The target is a DUF1016 N-terminal domain-containing protein from Spirosomataceae.

Target sequence: MHLTSNQYPQILAELKVTIRQSRLKASLSANAQMLTLYWQIGKTIVEQQEAASWGARIIDPLASDLRKEFPNMQGLSPKNLKYMRQFATAYPDREFVQAALAQITWYHHHLGSFYSSS

Starting nanobody, numbered sequentially along its chain: QVQLVESGGGVVQAGGSLRLSCAASGSPLIFNQVAWYRQAPGNVRRLVAAIQPLNVGTNYEDSVRGRFTISRDNAENTVSLQMNSLKPEDTAIYYCNVLELDPRRRTLEESWGQGTQVTVSS

Here is the predicted structure of the unmutated complex.
Amino acid sequence: MHLTSNQYPQILAELKVTIRQSRLKASLSANAQMLTLYWQIGKTIVEQQEAASWGARIIDPLASDLRKEFPNMQGLSPKNLKYMRQFATAYPDREFVQAALAQITWYHHHLGSFYSSS
Amino acid sequence: QVQLVESGGGVVQAGGSLRLSCAASGSPLIFNQVAWYRQAPGNVRRLVAAIQPLNVGTNYEDSVRGRFTISRDNAENTVSLQMNSLKPEDTAIYYCNVLELDPRRRTLEESWGQGTQVTVSS
Repeated sequence: MHLTSNQYPQILAELKVTIRQSRLKASLSANAQMLTLYWQIGKTIVEQQEAASWGARIIDPLASDLRKEFPNMQGLSPKNLKYMRQFATAYPDREFVQAALAQITWYHHHLGSFYSSS
Repeated sequence: QVQLVESGGGVVQAGGSLRLSCAASGSPLIFNQVAWYRQAPGNVRRLVAAIQPLNVGTNYEDSVRGRFTISRDNAENTVSLQMNSLKPEDTAIYYCNVLELDPRRRTLEESWGQGTQVTVSS
């Protein structure tokens, strides 16, 4: 059988599409992992404050200690820690958060039109 | 339900800049994924840029990487798309899209703006 030698140009075009899709998927997966981490930080703050193990003013020293350990990490400001706590309060169910993040990753991976849920 | 208003579209020469804005009411955008899509005539709507909940990351289509910047202003509850070095192929209707997590229904709720036209002349 003579394969149409799909030729270098067609194979190259298919590789370019695959590479672009894979890079996007990897980026979205990394973002989902970071959001899971932010959720866990927020959840820890909520749980420790509800258990009275941490005081109401814990955010500033927590942010300071985390930034000392991870000086190159963005997002560990007191303001962002407050957002993480608020996020975990609004979305307390870990399984739902993880399922929703997987759906967001899947949605962008397909790069197409999106239909409203009804 | 989140209501979205886009602004900032218009006509610009190639090489120019525009800044699109998406303002939301009804929900804090910091907890939501916000994205810009665009649709040229005769084409499907395609993702341009996205910013993730809690600003954990941003994502760009390859053709706009380095030229477009998505950002969030939590005080104004807006998301912006700064578009630099515009090209005629950037001509499209640009739509703001929000994916809101609904913890009661355990679903993502999607909202779209009405769209704003961007026209880049050569």

All structures and binding outcomes here are a model's predictions, not experimental measurements.

Q: In round 1, how does the starting nanobody respond to F31→P + P53→L, in CDR1 and CDR2?

A: It becomes far less likely to bind, by the model. Binder F31 originally lies against target Q86, F87 and Y91, and binder P53 against target L35. The variant cannot be placed reliably, so losing an aromatic ring and constraining CDR1 is only a possible cause. The starting design remains the template, the best design so far and the basis for new mutations.

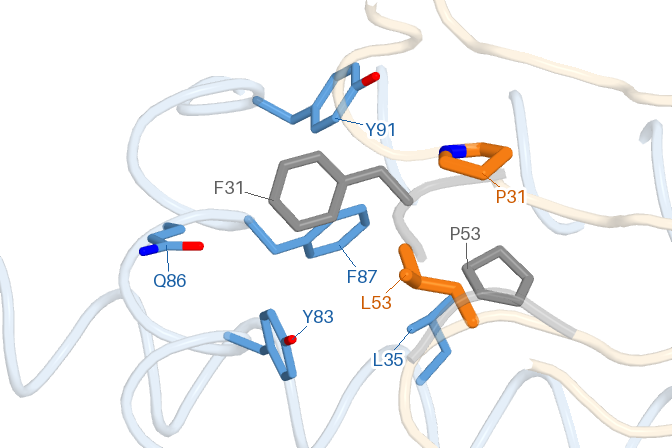
F31→P + P53→L is overlaid on the earlier pose, with old side chains gray, new ones orange, and target L35, Y83, Q86, F87 and Y91 blue. The close-ups each come from a single predicted structure, whose polar contacts are dashed; the discussion ignores those that don't recur across predictions.

Q: What does V56→I + L108→I, in CDR2 and CDR3, do in round 2?

A: Predicted binding is about the same, and the template stays. Binder I56 keeps valine's contacts with target N31, M34, L35 and Y38, while binder I108 adds target A100 to Q103 and I104. Both sites seem to tolerate a similar aliphatic side chain.

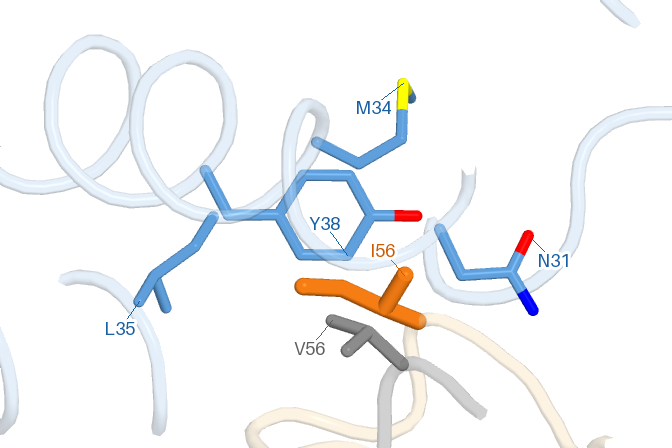
V56→I is shown with target N31, M34, L35 and Y38.

Q: Round 3 pairs G57→A + L101→R, in CDR2 and CDR3. What follows?

A: The pair is expected to reduce affinity sharply, and no reliable pose emerges. In the template, binder G57 only grazes target N31, while binder L101 nestles among target Y91, F96 and A100. That hydrophobic patch may be a poor home for a charged arginine.

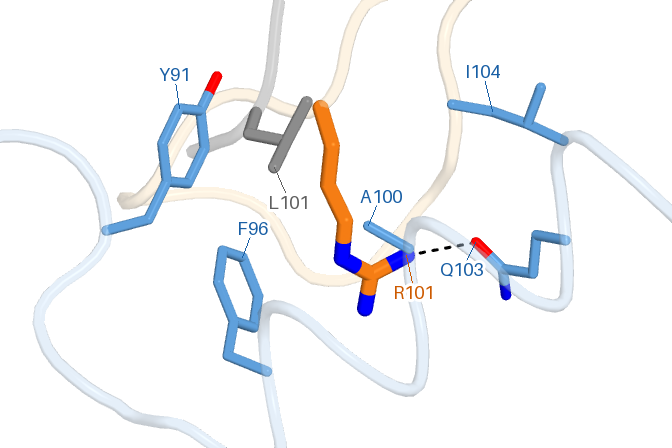
L101→R appears near target Y91, F96 and A100.

Q: How does round 4 turn out, with Q33→H + D102→V + R105→S across CDR1 and CDR3?

A: These mutations are predicted to strengthen binding, and all enter the template. Binder H33 keeps the hydrogen bond to target H108 and also reaches I104, so its ring may combine polar bonding with better packing. Binder position 102 still only brushes target F96, and 105 has no lasting contact. No mutation can be credited alone.

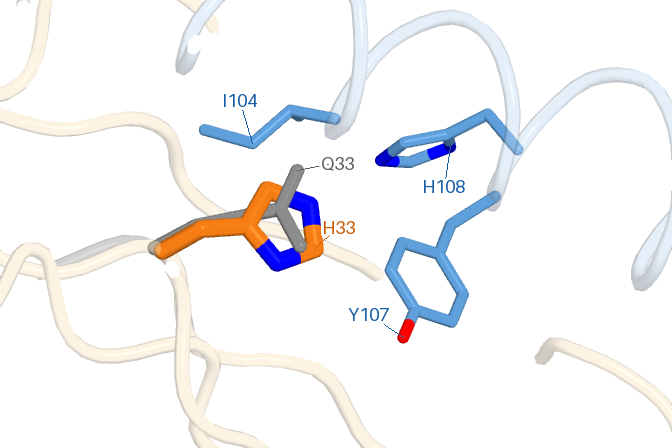
Q33→H is drawn with target I104, Y107 and H108.

Q: What comes of Q52→R + N59→V + L99→S, in CDR2 and CDR3, in round 5?

A: The set is predicted to impair binding. Binder Q52 and N59 hydrogen-bond to target H108 and S27 in the template, whereas R52 makes only glancing contacts and V59 has no polar side chain. Binder S99 leaves target Y107 for I104 and H108 as the pose moves. The new contacts apparently do not repay the losses.

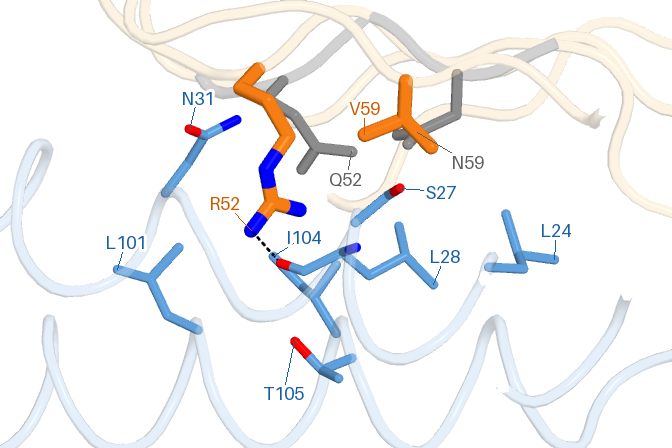
Q52→R + N59→V is shown near target S27, L28, N31 and I104.

Q: Round 6 alters CDR2 with L54→V + G57→L. What is the result?

A: The variant is less likely to bind, by the model. Binder L54 spans target L35, Y38, Y83 and F87, but V54 retains only L35. The nanobody shifts, and its L57 takes up target N31 and M34 while its V56 loses them, suggesting that the added bulk displaces the loop.

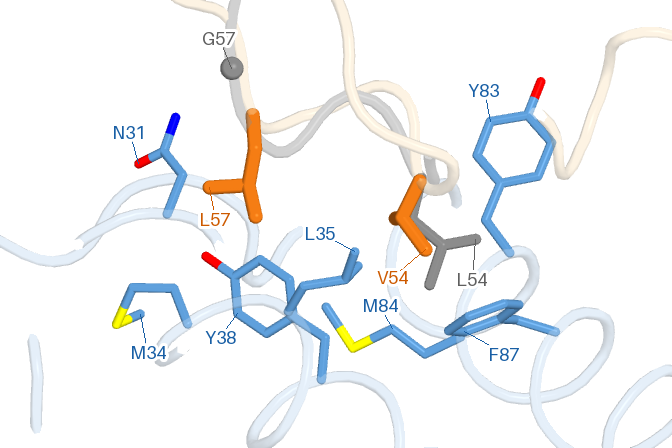
L54→V + G57→L appears with target N31, M34, L35, Y38, Y83 and F87.

Q: How does F31→L + H33→Q, both in CDR1, fare in round 7?

A: It is predicted to weaken binding. Binder L31 holds target Q86 and F87 but no longer reaches Y91, and binder Q33 keeps target I104 but lets go of H108. Either loss could be responsible.

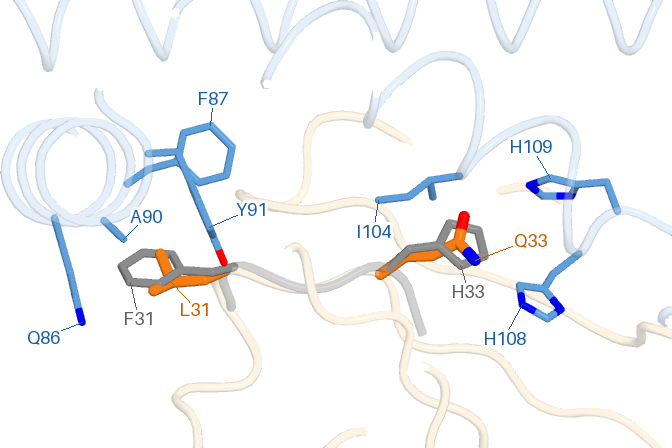
F31→L + H33→Q is shown with target Q86, F87, Y91, I104 and H108.

Q: What happens in round 8 with L54→V + P103→D, in CDR2 and CDR3?

A: Expected affinity hardly changes, so the template is kept. Here binder V54 covers target L35, Y38, Y83, M84 and F87, and binder D103 meets target Y91 as proline does. Valine can evidently fit at 54, which casts suspicion on G57→L in round 6.

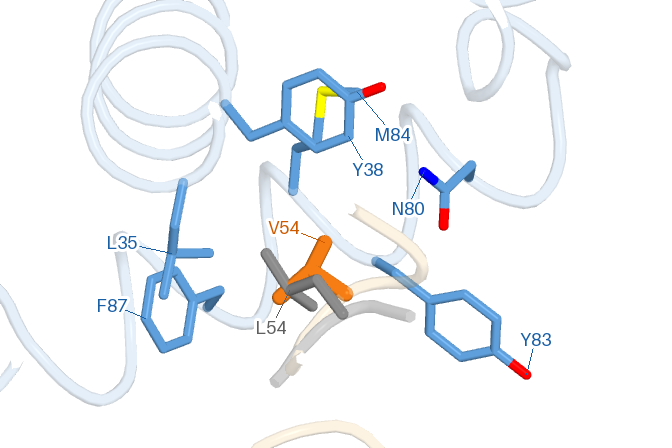
L54→V is drawn among target L35, Y38, Y83, M84 and F87.

Q: Round 9 combines F31→L + L101→P, in CDR1 and CDR3. How does it compare?

A: The combination is expected to enhance affinity and becomes the template. Binder P101 preserves the backbone hydrogen bond to target Y91 and the packing against Y91, F96 and A100, while binder L31 again loses target Y91. Binder L54 gains target M84, and binder P103 gains target F96. Proline may steady CDR3 in a suitable shape, though neither mutation is tested alone.

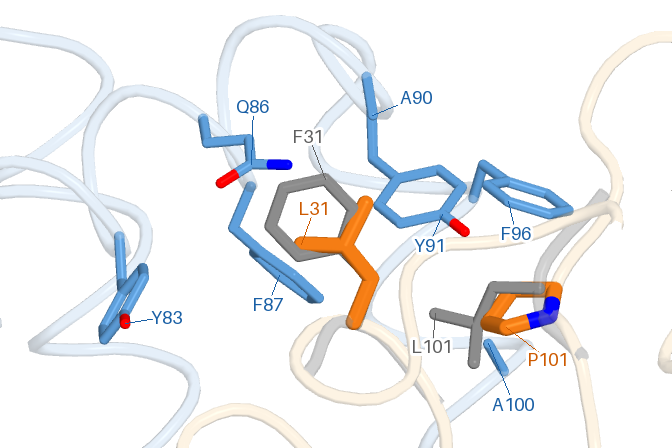
F31→L + L101→P appears beside target Q86, F87, Y91, F96 and A100.

Q: What is the effect of N32→F + L108→Q, in CDR1 and CDR3, in round 10?

A: Binding is predicted to weaken. Binder position 32 skims target Y91 either way. Binder L108 rests on target Q103, I104 and Y107, but Q108 scarcely reaches the surface in an altered pose. A polar amide probably replaces that nonpolar packing poorly.

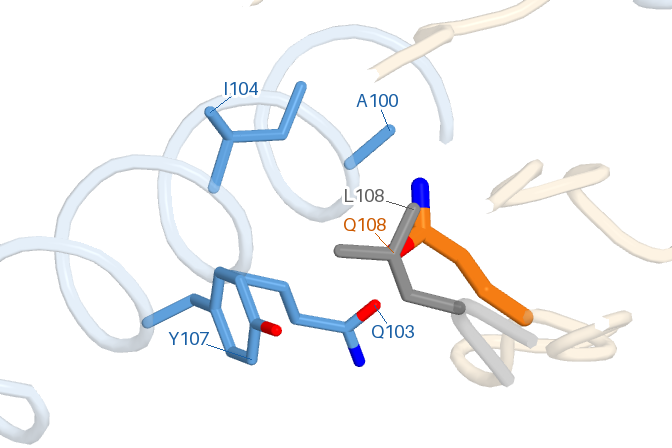
L108→Q is shown with target A100, Q103, I104 and Y107.

Q: Round 11 introduces P53→W + E110→M, in CDR2 and CDR3. What does the model say?

A: It predicts severely impaired binding. Binder W53 extends beyond target L35 to the target's F87, A100, L101 and I104, but binder P101 loses target A100. Binder M110 trades glutamate's hydrogen bond to target Y115 for contact with Y107. Tryptophan may crowd CDR3 despite touching more of the target.

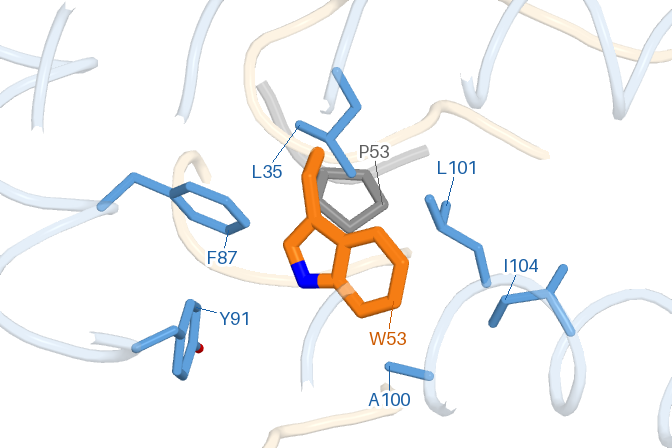
P53→W is drawn among target L35, F87, A100, L101 and I104.

Q: Where does P28→D + P53→I, in CDR1 and CDR2, lead in round 12?

A: This pair is predicted to improve binding and is carried into the template. Binder D28 hydrogen-bonds to target Q86, which proline only grazes, and binder I53 adds target F87 to L35. Binder R106 loses its salt bridge to target D93 but gains A99 and a backbone bond to Q103. The new polar bond and a moderately sized hydrophobe may both help.

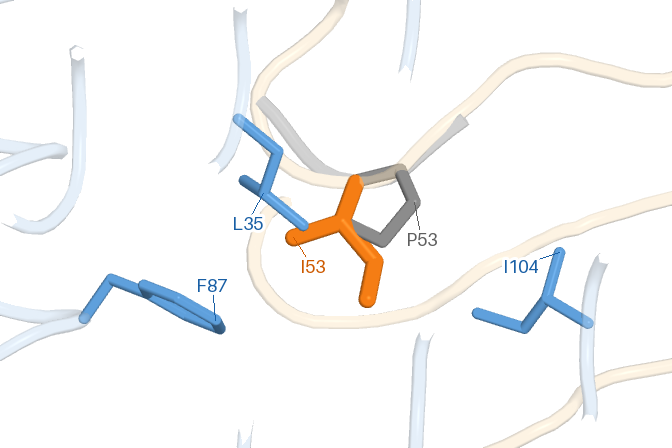
P53→I appears with target L35, F87 and I104.

Q: In round 13, CDR3 receives L99→N + L108→F. What results?

A: A large drop in affinity is expected. Both binder leucines lean on target Y107, and neither replacement does: N99 meets target Q103, and F108 meets target A99 and Q103. The nanobody repositions, and its H33 and Q52 lose their hydrogen bonds to target H108. The leucines may anchor the wider interface.

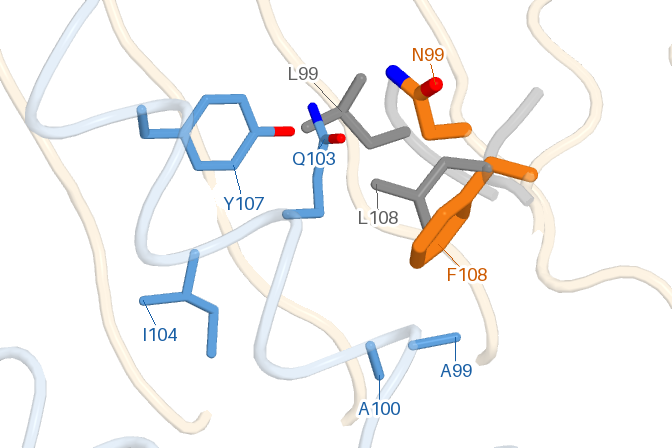
L99→N + L108→F is shown with target A99, Q103 and Y107.

Q: What about round 14, with V56→F + L99→W in CDR2 and CDR3?

A: By the model, this variant is much less likely to bind. Binder F56 leaves target N31 and M34 for Y83, M84 and F87, while binder W99 touches target I104 as well as Y107. The pose changes and CDR1 loses contacts with target Y83, Q86 and F87, perhaps because the rings need too much room.

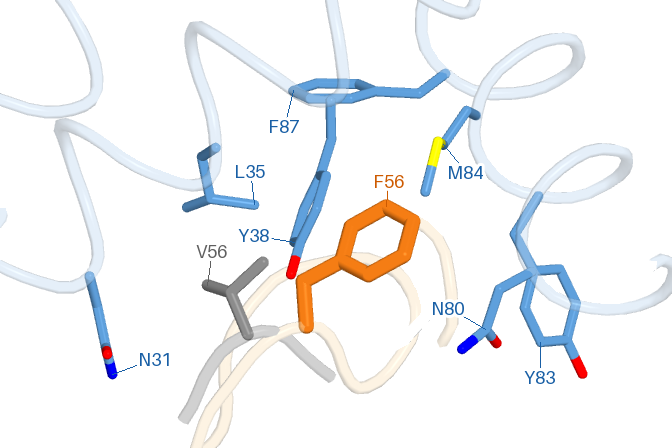
V56→F is drawn near target N31, L35, Y38, Y83, M84 and F87.

Q: Round 15 tests L54→F + G57→Y + E110→Q, in CDR2 and CDR3. How does it go?

A: The mutations are predicted to weaken binding greatly. Binder F54 retains leucine's partners, and binder Y57 and Q110 make only faint contacts. As the pose moves, however, binder Q52 loses target N31 and H108, and binder I53 loses target L35. Extra bulk in CDR2 is a plausible cause.

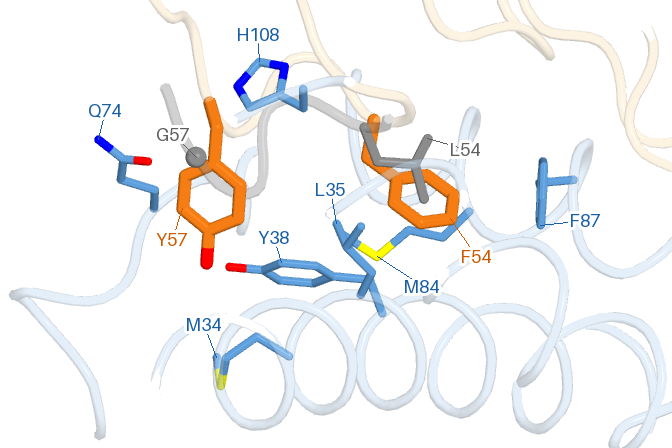
L54→F + G57→Y appears with target M34, L35, Y38, M84 and F87.

Q: What does I30→P + L31→W + L108→V, in CDR1 and CDR3, bring in round 16?

A: It is expected to reduce affinity substantially. Binder P30 still meets target Y83, but binder W31 loses target F87, and binder V108 exchanges target Y107 for I104. Hydrogen bonds from binder D28 and Q52 also vanish. A reshaped CDR1 and the shorter valine could each contribute.

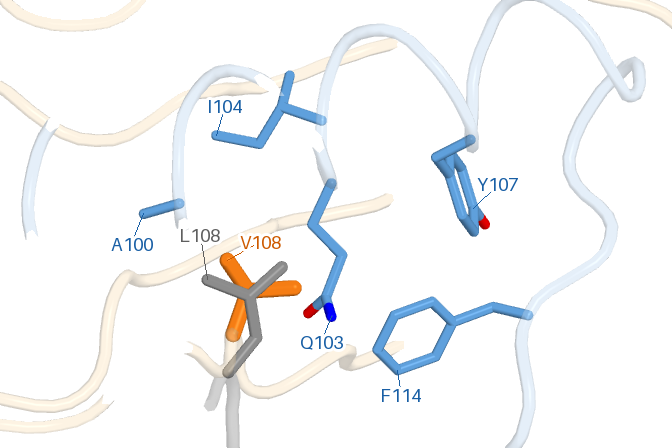
L108→V is shown near target A100, Q103, I104 and Y107.

Q: How does the template take L54→M + S105→R, in CDR2 and CDR3, in round 17?

A: Binding is predicted to be strongly impaired. Binder M54 keeps leucine's partners except target L35, and binder R105 lacks even serine's light touch on target F96. Binder Q52 slips from target N31 and H108 to L35. These modest changes do not fully explain so large an effect.

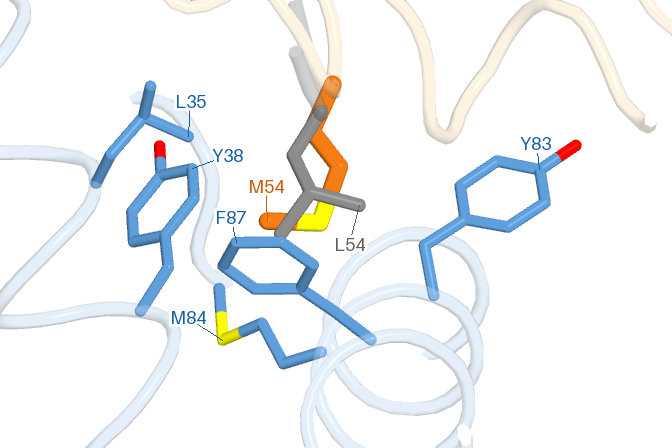
L54→M is drawn among target L35, Y38, Y83, M84 and F87.

Q: Round 18 places G57→W + N59→F in CDR2. What is the outcome?

A: The model rates this nanobody less likely to bind. Binder W57 spreads over target L24, L28, N31 and H108 and hydrogen-bonds to S27. Binder F59 cannot make asparagine's bond to that serine, and binder Q52 and V56 both lose target N31. The rings seem to gain contacts at their neighbors' expense.

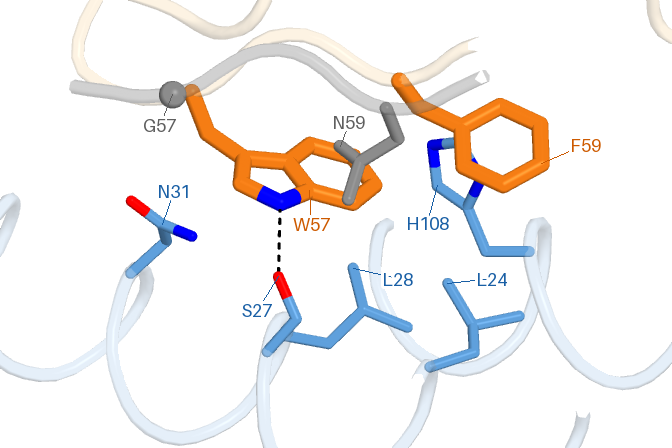
G57→W + N59→F appears with target L24, S27, L28, N31 and H108.

Q: What follows from V102→S + S105→R, both in CDR3, in round 19?

A: The pair is predicted to weaken binding, leaving the template unchanged. Neither position does more than brush the target, so direct contacts explain little. The pose moves and binder Q52 and N59 lose target H108, which suggests an indirect effect through loop shape.

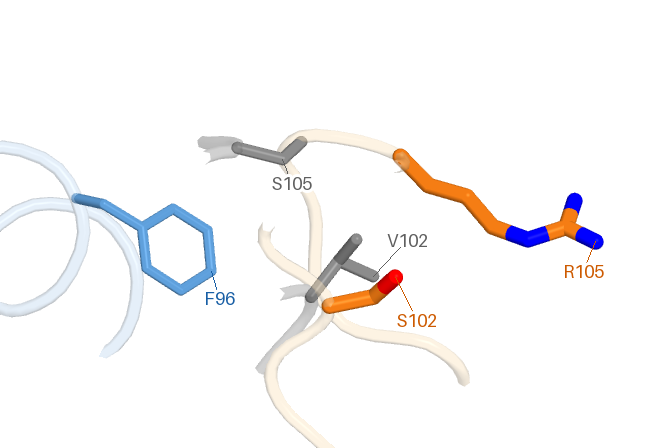
V102→S + S105→R is shown with target F96.

The best design overall comes from round 12 and is far more likely to bind than the start, by the model, with a confidently predicted interface. It carries P28→D + F31→L + Q33→H + P53→I + L101→P + D102→V + R105→S.

Final sequence: QVQLVESGGGVVQAGGSLRLSCAASGSDLILNHVAWYRQAPGNVRRLVAAIQILNVGTNYEDSVRGRFTISRDNAENTVSLQMNSLKPEDTAIYYCNVLEPVPRSRTLEESWGQGTQVTVSS

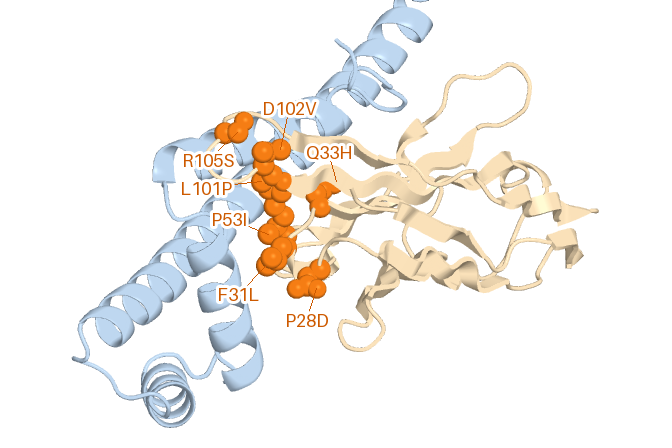
The whole final complex shows the target in pale blue, the binder in pale orange, and side chains that differ from the start as orange spheres.

For this target, the predictions favor a core of medium-sized aliphatic side chains. Binder I30, L31, I53, L54 and V56 together cover the hydrophobic face formed by target M34, L35, Y38, Y83, M84 and F87, and valine at 54 or isoleucine at 56 appears tolerated. In CDR3, they favor leucines at 99 and 108 against target Y107, and a proline at 101 whose backbone bonds to target Y91.

Around that core, the favored side chains are polar: binder D28 for target Q86, binder H33 and Q52 for target H108, and binder N59 for target S27. Binder D62 and R106 add salt bridges to target R20 and E95, respectively.

The predictions disfavor variants with large aromatics in CDR2, a replacement for glycine at 57, polar residues at 99 or 108, or arginine at 101 or 105. Because mutations always come in groups, each preference is an inference, but added contacts repeatedly fail to help when they disturb the pose or the hydrogen bonds to target H108.